The target is a bacterial HicB-like antitoxin, a protein from a toxin-antitoxin system. The binding site spans a helical stretch rich in acidic residues and the strands beside it, and the binder was a nanobody.

Target sequence: MRKIDLKIAIWKEGKYYVAQCLNVDISSFGKTKKEALENLDEALALYFEDAKAEKVSKIEKPELVNISLKYA

Starting nanobody: QVQLVESGGGLVQAGDSLRLSCAASGLTGRILLMGWFRQAPGREREFVASIFRRSGRTYGTDSVKGRFAISRDNAKNTMYLQMNSLKPEDTAVYYCAAQEVTPSTTGYNYWGQGTQVTVSS

All the structures and binding effects described here were computed, and none was measured. Residues are numbered sequentially along each chain, with no antibody numbering scheme. Every mutation was made in the nanobody and judged against the working design, the best one up to that point.

## Design 1: position 101

The first mutation was valine 101 to proline in CDR3, the third binding loop. Val101 rested against the target's Ile26, Ala43 and Tyr47.

The change was predicted to make a stronger binder, and this became the working design. Proline kept those contacts and added the target's Leu46, which the binder's Leu32 released. Its compact ring probably suited this hydrophobic patch and may have stiffened the loop.

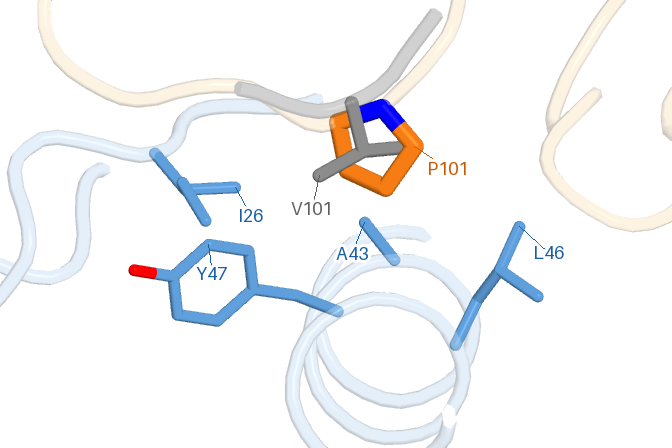
Valine 101 to proline beside the target's Ile26, Ala43, Leu46 and Tyr47, with the old side chain gray, the new one orange and target residues blue. Only one of the repeated predictions is pictured each time, with dashes for its possible hydrogen bonds; the description keeps to bonds found in a majority of the models.

## Design 2: positions 33 and 101

Leucine 33 to isoleucine, in CDR1, came with proline 101 to glycine. Leu33 grazed the target's Phe29, while Pro101 occupied the hydrophobic patch.

This variant lost much of its predicted affinity and had no reliable pose. Glycine may have emptied the patch and loosened the loop, though its effect could not be separated from isoleucine's.

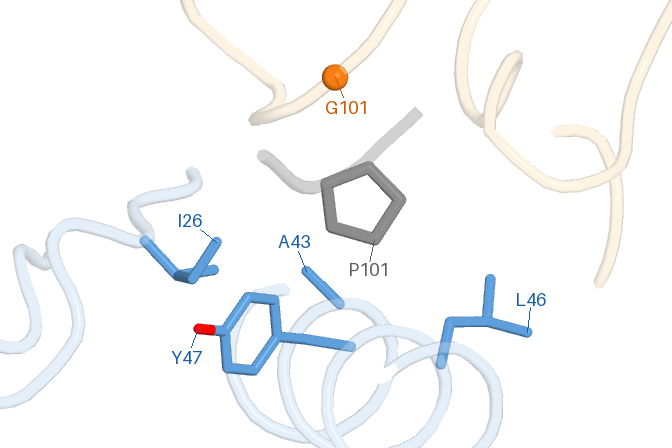
Proline 101 to glycine, with the target's Ile26, Ala43, Leu46 and Tyr47.

## Design 3: position 59

In CDR2, tyrosine 59 went to phenylalanine. Tyr59 lay against the target's Tyr16, Phe29, Gly30 and Lys31 and hydrogen bonded to Glu35 and Asn39.

Our calculations indicated that the mutation strongly disfavored complex formation, leaving no dependable pose. Phenylalanine lacks only the hydroxyl, so those hydrogen bonds were probably essential.

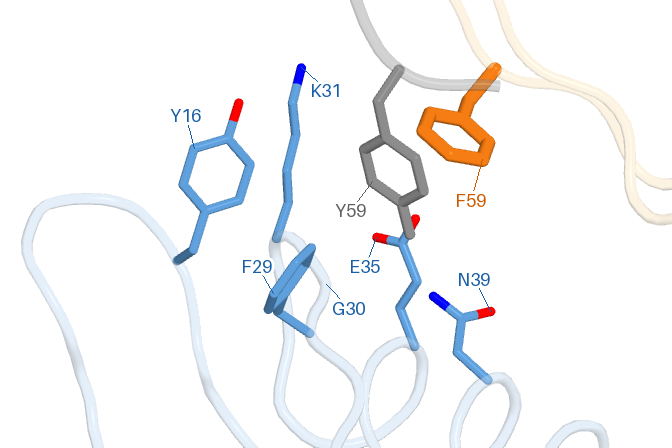
Tyrosine 59 to phenylalanine, with the target's Tyr16, Phe29, Glu35 and Asn39.

## Design 4: position 50

Next came serine 50 to tyrosine, at a CDR2 position with no consistent target contact.

Against the working design, the prediction was far worse, and the binder could not be placed with confidence. No lost contact explained this, but a large ring may have crowded its neighbors.

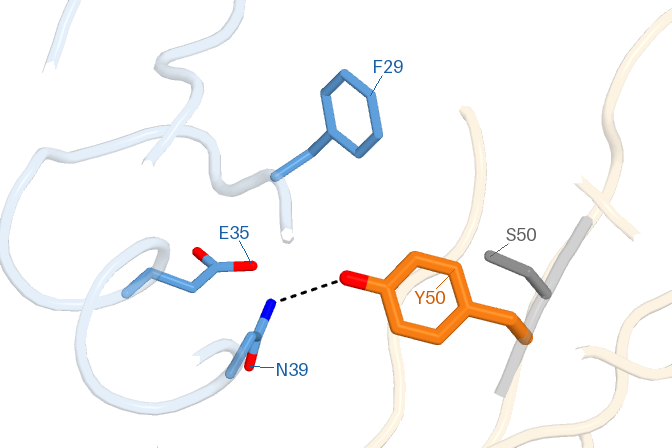
Serine 50 to tyrosine, with the target's Phe29, Glu35 and Asn39.

## Design 5: position 52

Phenylalanine 52 to serine changed a CDR2 residue that pressed against the target's Phe29, Asn39 and Glu42.

The result was a much weaker predicted binder with an uncertain pose. Serine was presumably too small to replace the ring's broad contact surface.

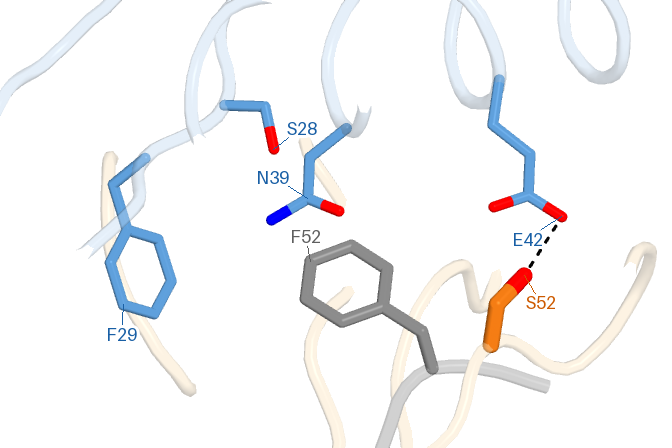
Phenylalanine 52 to serine, with the target's Ser28, Phe29, Asn39 and Glu42.

## Design 6: position 52

Phenylalanine 52 to arginine altered the same contact with the target's Phe29, Asn39 and Glu42.

The arginine variant lost affinity heavily in the model, and no convincing complex emerged. A positive charge near Glu42 might look attractive, but this spot seemed to need the ring's flat, nonpolar shape.

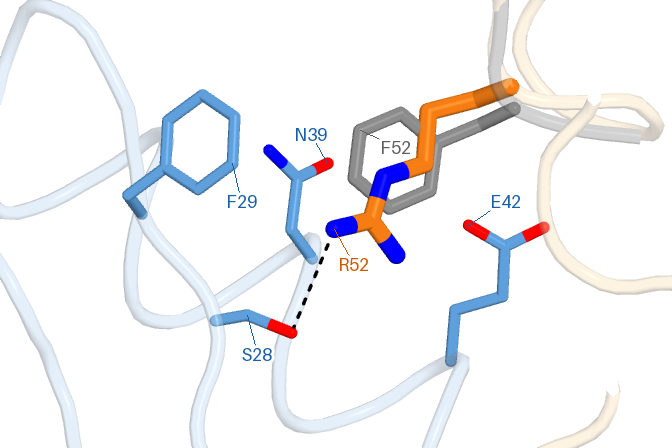
Phenylalanine 52 to arginine, with the target's Ser28, Phe29, Asn39 and Glu42.

## Design 7: positions 54 and 101

Arginine 54 to serine was paired with proline 101 to isoleucine. Arg54 touched the target's Glu42, made a backbone hydrogen bond with it and formed a salt bridge to Glu49. Pro101 sat in the hydrophobic patch.

The calculations weighed heavily against this complex and gave no trustworthy pose. Losing the salt bridge, fitting a bulkier residue into the patch, or both could have been responsible.

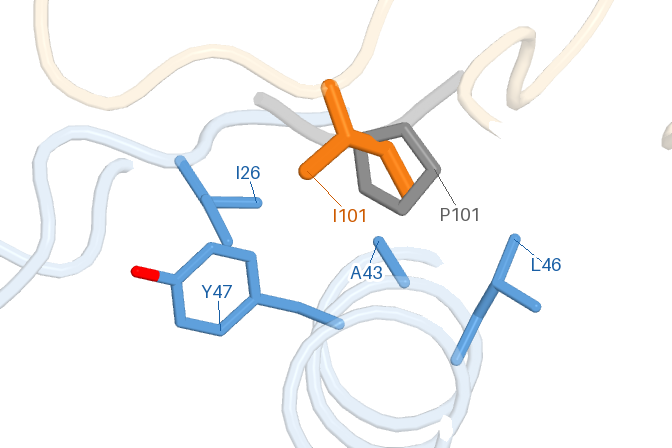
Proline 101 to isoleucine, with the target's Ile26, Ala43, Leu46 and Tyr47.

## Design 8: positions 30 and 101

Arginine 30 to isoleucine accompanied proline 101 to aspartate. Arg30, in CDR1, formed a salt bridge with the target's Asp50, and Pro101 faced nonpolar side chains.

The prediction fell far below the working design, with no settled pose. Isoleucine cannot form that bridge, and aspartate would bring charge into a greasy patch, so either may have hurt.

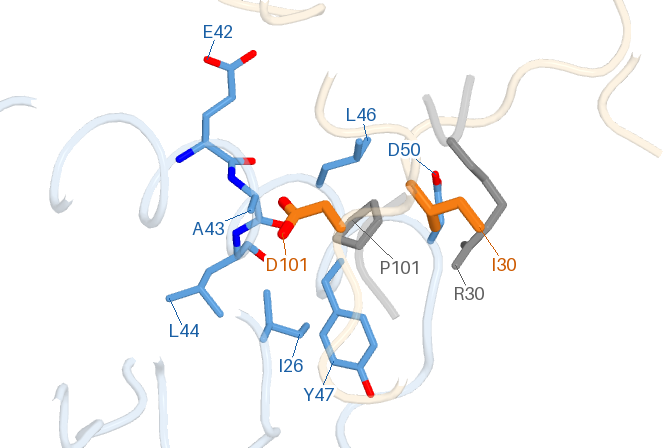
Proline 101 to aspartate and arginine 30 to isoleucine, overlaid on the earlier pose with the target's Ile26, Leu46, Tyr47 and Asp50.

## Design 9: positions 104 and 107

In CDR3, serine 104 to histidine came with glycine 107 to glutamate. Ser104 hydrogen bonded to the target's Asp25 through backbone and side chain, while Gly107 had no lasting contact.

Together they made a stronger predicted binder, the new working design. Neither new residue held on to the target, but the loop's contacts shifted. The binder's Thr102 and Pro103 gained backbone hydrogen bonds with the target's Ser27. Pro103 left Tyr47 for Asp25, and Pro101 let go of Ala43. The benefit was probably indirect, through better alignment with the target's strand.

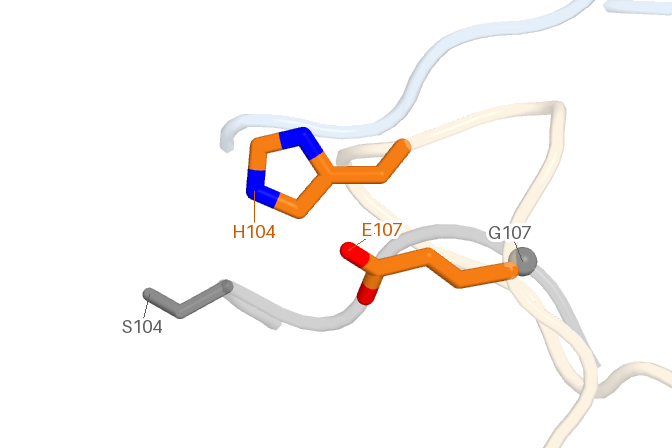
Serine 104 to histidine and glycine 107 to glutamate, with the old binder overlaid on the new pose and no target residue near enough to draw.

## Design 10: positions 103, 105 and 109

This design combined proline 103 to arginine, threonine 105 to valine and asparagine 109 to aspartate. Pro103 touched the target's Asp25 and bonded to Ser27, Thr105 lay along Ser27, Ser28 and Phe29, and Asn109 had no steady partner.

The variant kept about the same predicted affinity and was not adopted. Arg103 added a salt bridge to Asp25, Val105 matched threonine's contacts, and Asp109 stayed unengaged. The extra charge pair brought no evident benefit.

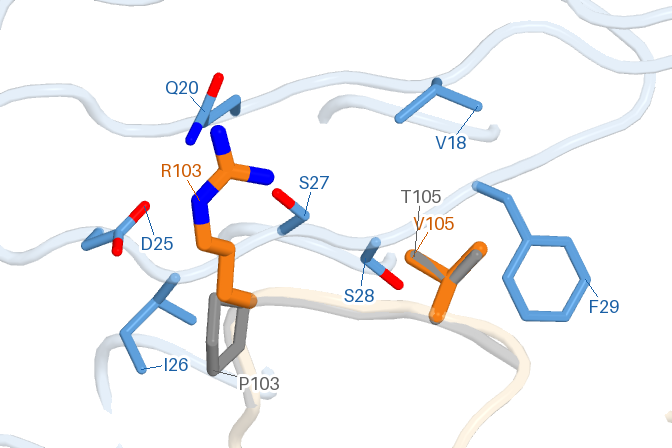
Threonine 105 to valine and proline 103 to arginine, with the target's Asp25, Ser27, Ser28 and Phe29.

## Design 11: positions 103 and 105

Proline 103 to glutamate came with threonine 105 to tyrosine. The old residues lined the target's strand from Asp25 to Phe29.

Our calculations indicated that the pair favored complex formation, and both were carried forward. Tyr105 hydrogen bonded to the target's Glu13, made a backbone bond with Ser27 and covered Val18, Ser28 and Phe29. Glu103 kept its Ser27 bond but placed a negative charge near Asp25. Tyrosine's longer reach was the likelier benefit, although it was never tested alone.

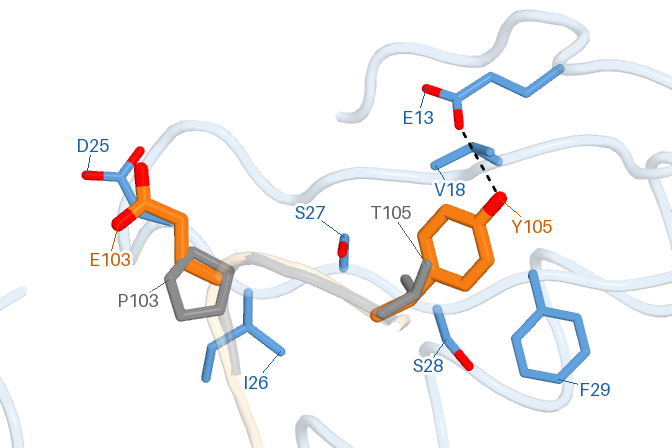
Threonine 105 to tyrosine and proline 103 to glutamate, with the target's Glu13, Val18, Asp25, Ser27 and Phe29.

## Design 12: positions 50 and 52

Serine 50 to arginine joined phenylalanine 52 to leucine. Ser50 now brushed the target's Phe29, while Phe52 met Phe29, Asn39 and Glu42.

The computed result was far worse than the working design, with no credible pose. Leucine may have been a poor substitute for the ring, or arginine too large for position 50.

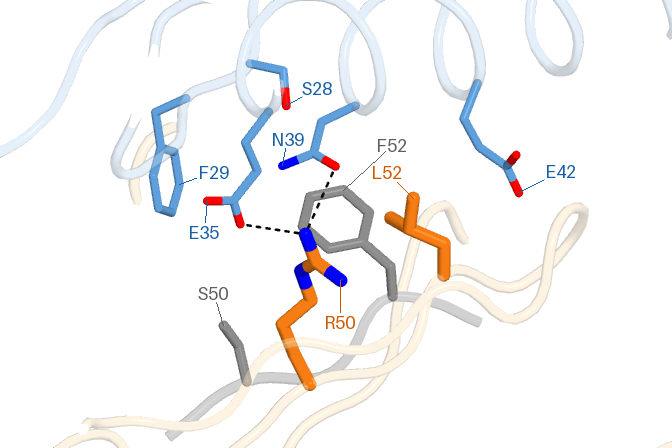
Phenylalanine 52 to leucine and serine 50 to arginine, with the target's Phe29, Glu35, Asn39 and Glu42.

## Design 13: position 32

Leucine 32 to tyrosine changed a CDR1 residue nestled against the target's Glu42 and Ala43.

This left a much weaker binder in the prediction. Tyrosine kept both contacts and gained a hydrogen bond to the target's Ser28, but the binder's Arg54 lost its salt bridge to Glu49. The larger ring may have disturbed the fit along the helix.

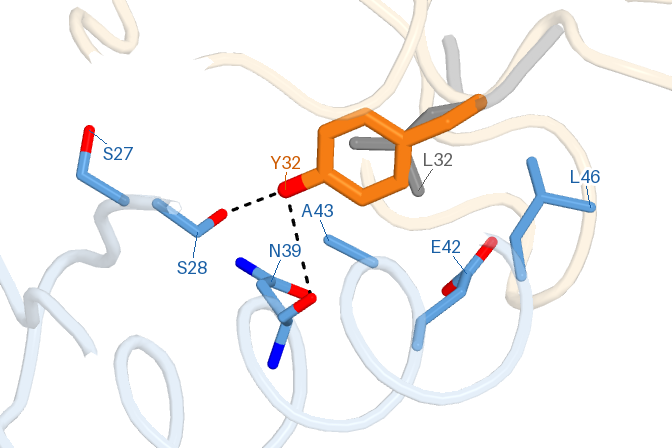
Leucine 32 to tyrosine, with the target's Ser28, Glu42, Ala43 and Leu46.

## Design 14: positions 32, 57 and 105

Leucine 32 to methionine, arginine 57 to tyrosine and tyrosine 105 to glutamine came together. Leu32 touched the target's Glu42 and Ala43. Arg57 lay against Glu35, formed a salt bridge with Glu38 and hydrogen bonded to Asn39. Tyr105 reached Glu13, Val18 and Ser27 through Phe29.

The variant's predicted affinity dropped sharply, and its pose was unresolved. With all three loops altered, no single mutation could be blamed.

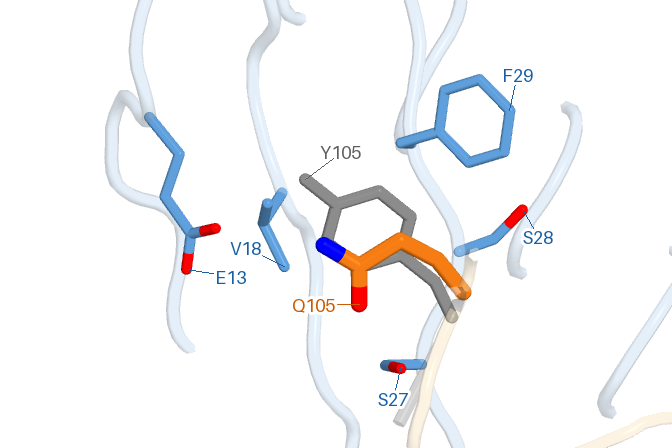
Tyrosine 105 to glutamine, with the target's Glu13, Val18, Ser27, Ser28 and Phe29.

## Design 15: position 103

Glutamate 103 to arginine reversed the charge beside the target's Asp25, at a residue that also made a backbone bond with Ser27.

The calculations found it roughly neutral for complex formation, so Glu103 stayed. Arginine turned an apparent repulsion into a salt bridge and kept the Ser27 bond. The backbone seemed to matter more here than the charge.

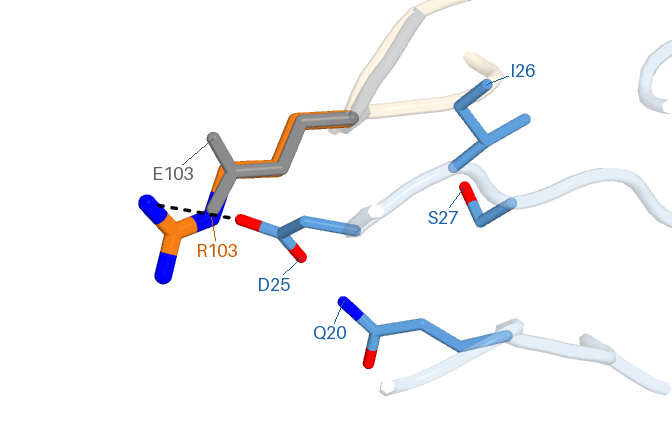
Glutamate 103 to arginine, with the target's Gln20, Asp25, Ile26 and Ser27.

## Design 16: positions 101 and 103

Proline 101 to valine was combined with glutamate 103 to arginine. Pro101 touched the target's Ile26, Ala43, Leu46 and Tyr47, and Glu103 adjoined Asp25 and Ser27.

Relative to the working design, the prediction was far worse. Arg103 again paired with Asp25 and the binder's Leu32 regained Leu46, but Val101 missed Tyr47. Since arginine alone had been neutral, valine was the likely cause, perhaps through looser packing or a more flexible loop.

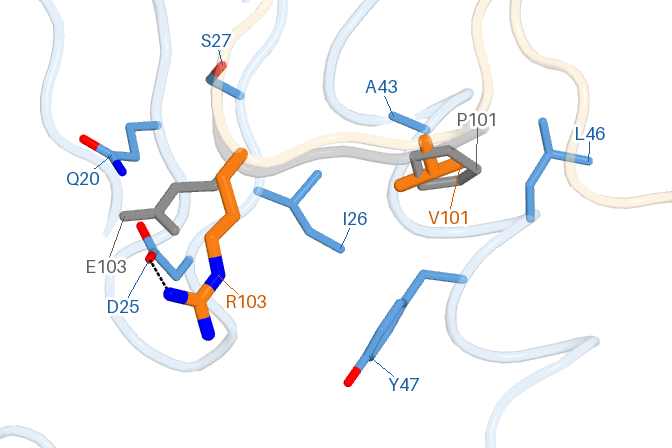
Proline 101 to valine and glutamate 103 to arginine, with the target's Asp25, Ile26, Leu46 and Tyr47.

## Design 17: positions 50, 102 and 109

The mutations were serine 50 to leucine, threonine 102 to glutamine and asparagine 109 to aspartate. Ser50 skimmed the target's Phe29, Thr102 paired backbone to backbone with Ser27, and Asn109 had no regular contact.

The trio yielded a stronger predicted binder and became the working design. Leu50 settled against Phe29, taking over that contact from the binder's Phe52. Gln102 preserved the backbone bond, and Asp109 remained free. Leucine may have filled a gap where tyrosine was too bulky, but its contribution was not isolated.

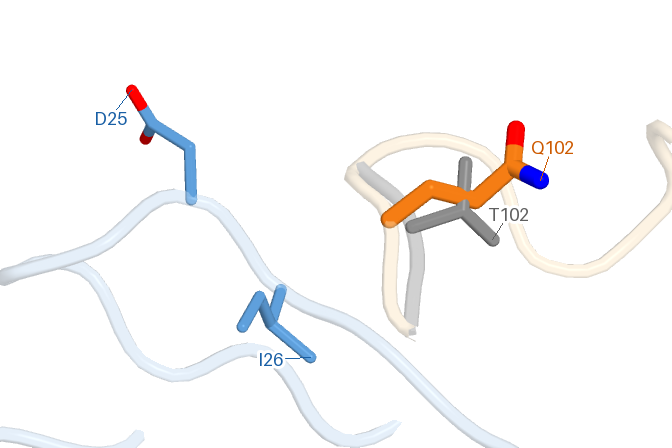
Threonine 102 to glutamine, with the target's Asp25 and Ile26.

## Design 18: positions 103 and 105

Glutamate 103 to leucine came with tyrosine 105 to tryptophan. Glu103 made backbone bonds with the target's Asp25 and Ser27. Tyr105 bonded to Glu13 and Ser27 and covered Val18, Ser28 and Phe29.

This variant roughly held its predicted affinity, so the working design stood. Leu103 kept both backbone bonds and added contact with the target's Gln20. Trp105 lost tyrosine's hydrogen bonds but lay against Tyr16, Val18 and Phe29, and the binder's Phe52 regained Phe29. New packing may have offset the lost bonds.

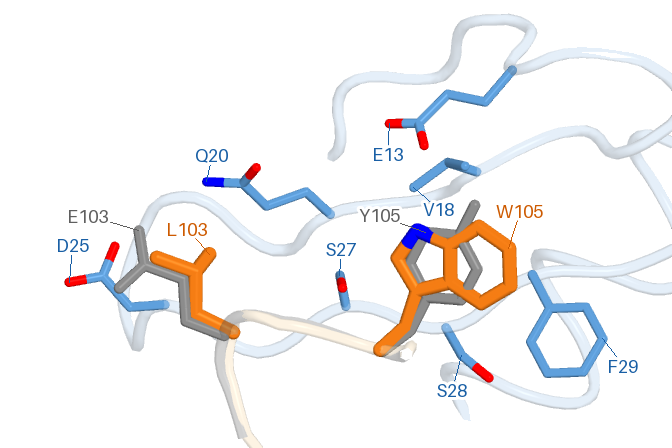
Tyrosine 105 to tryptophan and glutamate 103 to leucine, with the target's Glu13, Val18, Gln20, Asp25 and Phe29.

## What this target wants

Design 17 was the best overall, with a confidently modelled interface and far better predicted binding than the start. It carried Leu50, Pro101, Gln102, Glu103, His104, Tyr105, Glu107 and Asp109.

Final nanobody: QVQLVESGGGLVQAGDSLRLSCAASGLTGRILLMGWFRQAPGREREFVALIFRRSGRTYGTDSVKGRFAISRDNAKNTMYLQMNSLKPEDTAVYYCAAQEPQEHYTEYDYWGQGTQVTVSS

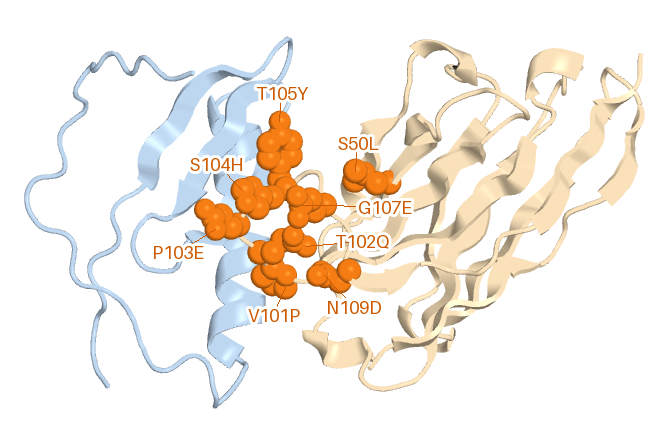
The final complex, with the target pale blue, the binder pale orange and side chains that differ from the start as orange spheres.

The predictions favored keeping the binder's Tyr59, with its hydroxyl at the target's Glu35 and Asn39, and Phe52 against Asn39 and Glu42. They also favored proline at 101 for the patch formed by the target's Ile26, Ala43, Leu46 and Tyr47. Leucine suited position 32 beside the helix and, less certainly, position 50 beside Phe29.

The binder's Arg30, Arg54 and Arg57 paired with the target's Asp50, Glu49 and Glu38. Every design that replaced one fared badly, though always alongside other mutations. In CDR3, the predictions favored backbone bonding to the target's Asp25 and Ser27, plus an aromatic residue at 105 over Val18 and Phe29. Position 103 accepted acidic, basic and nonpolar side chains.

The changes to avoid, by these predictions, were removing the hydroxyl at 59, giving up the ring at 52 or the proline at 101, and putting a bulky tyrosine at 32 or 50.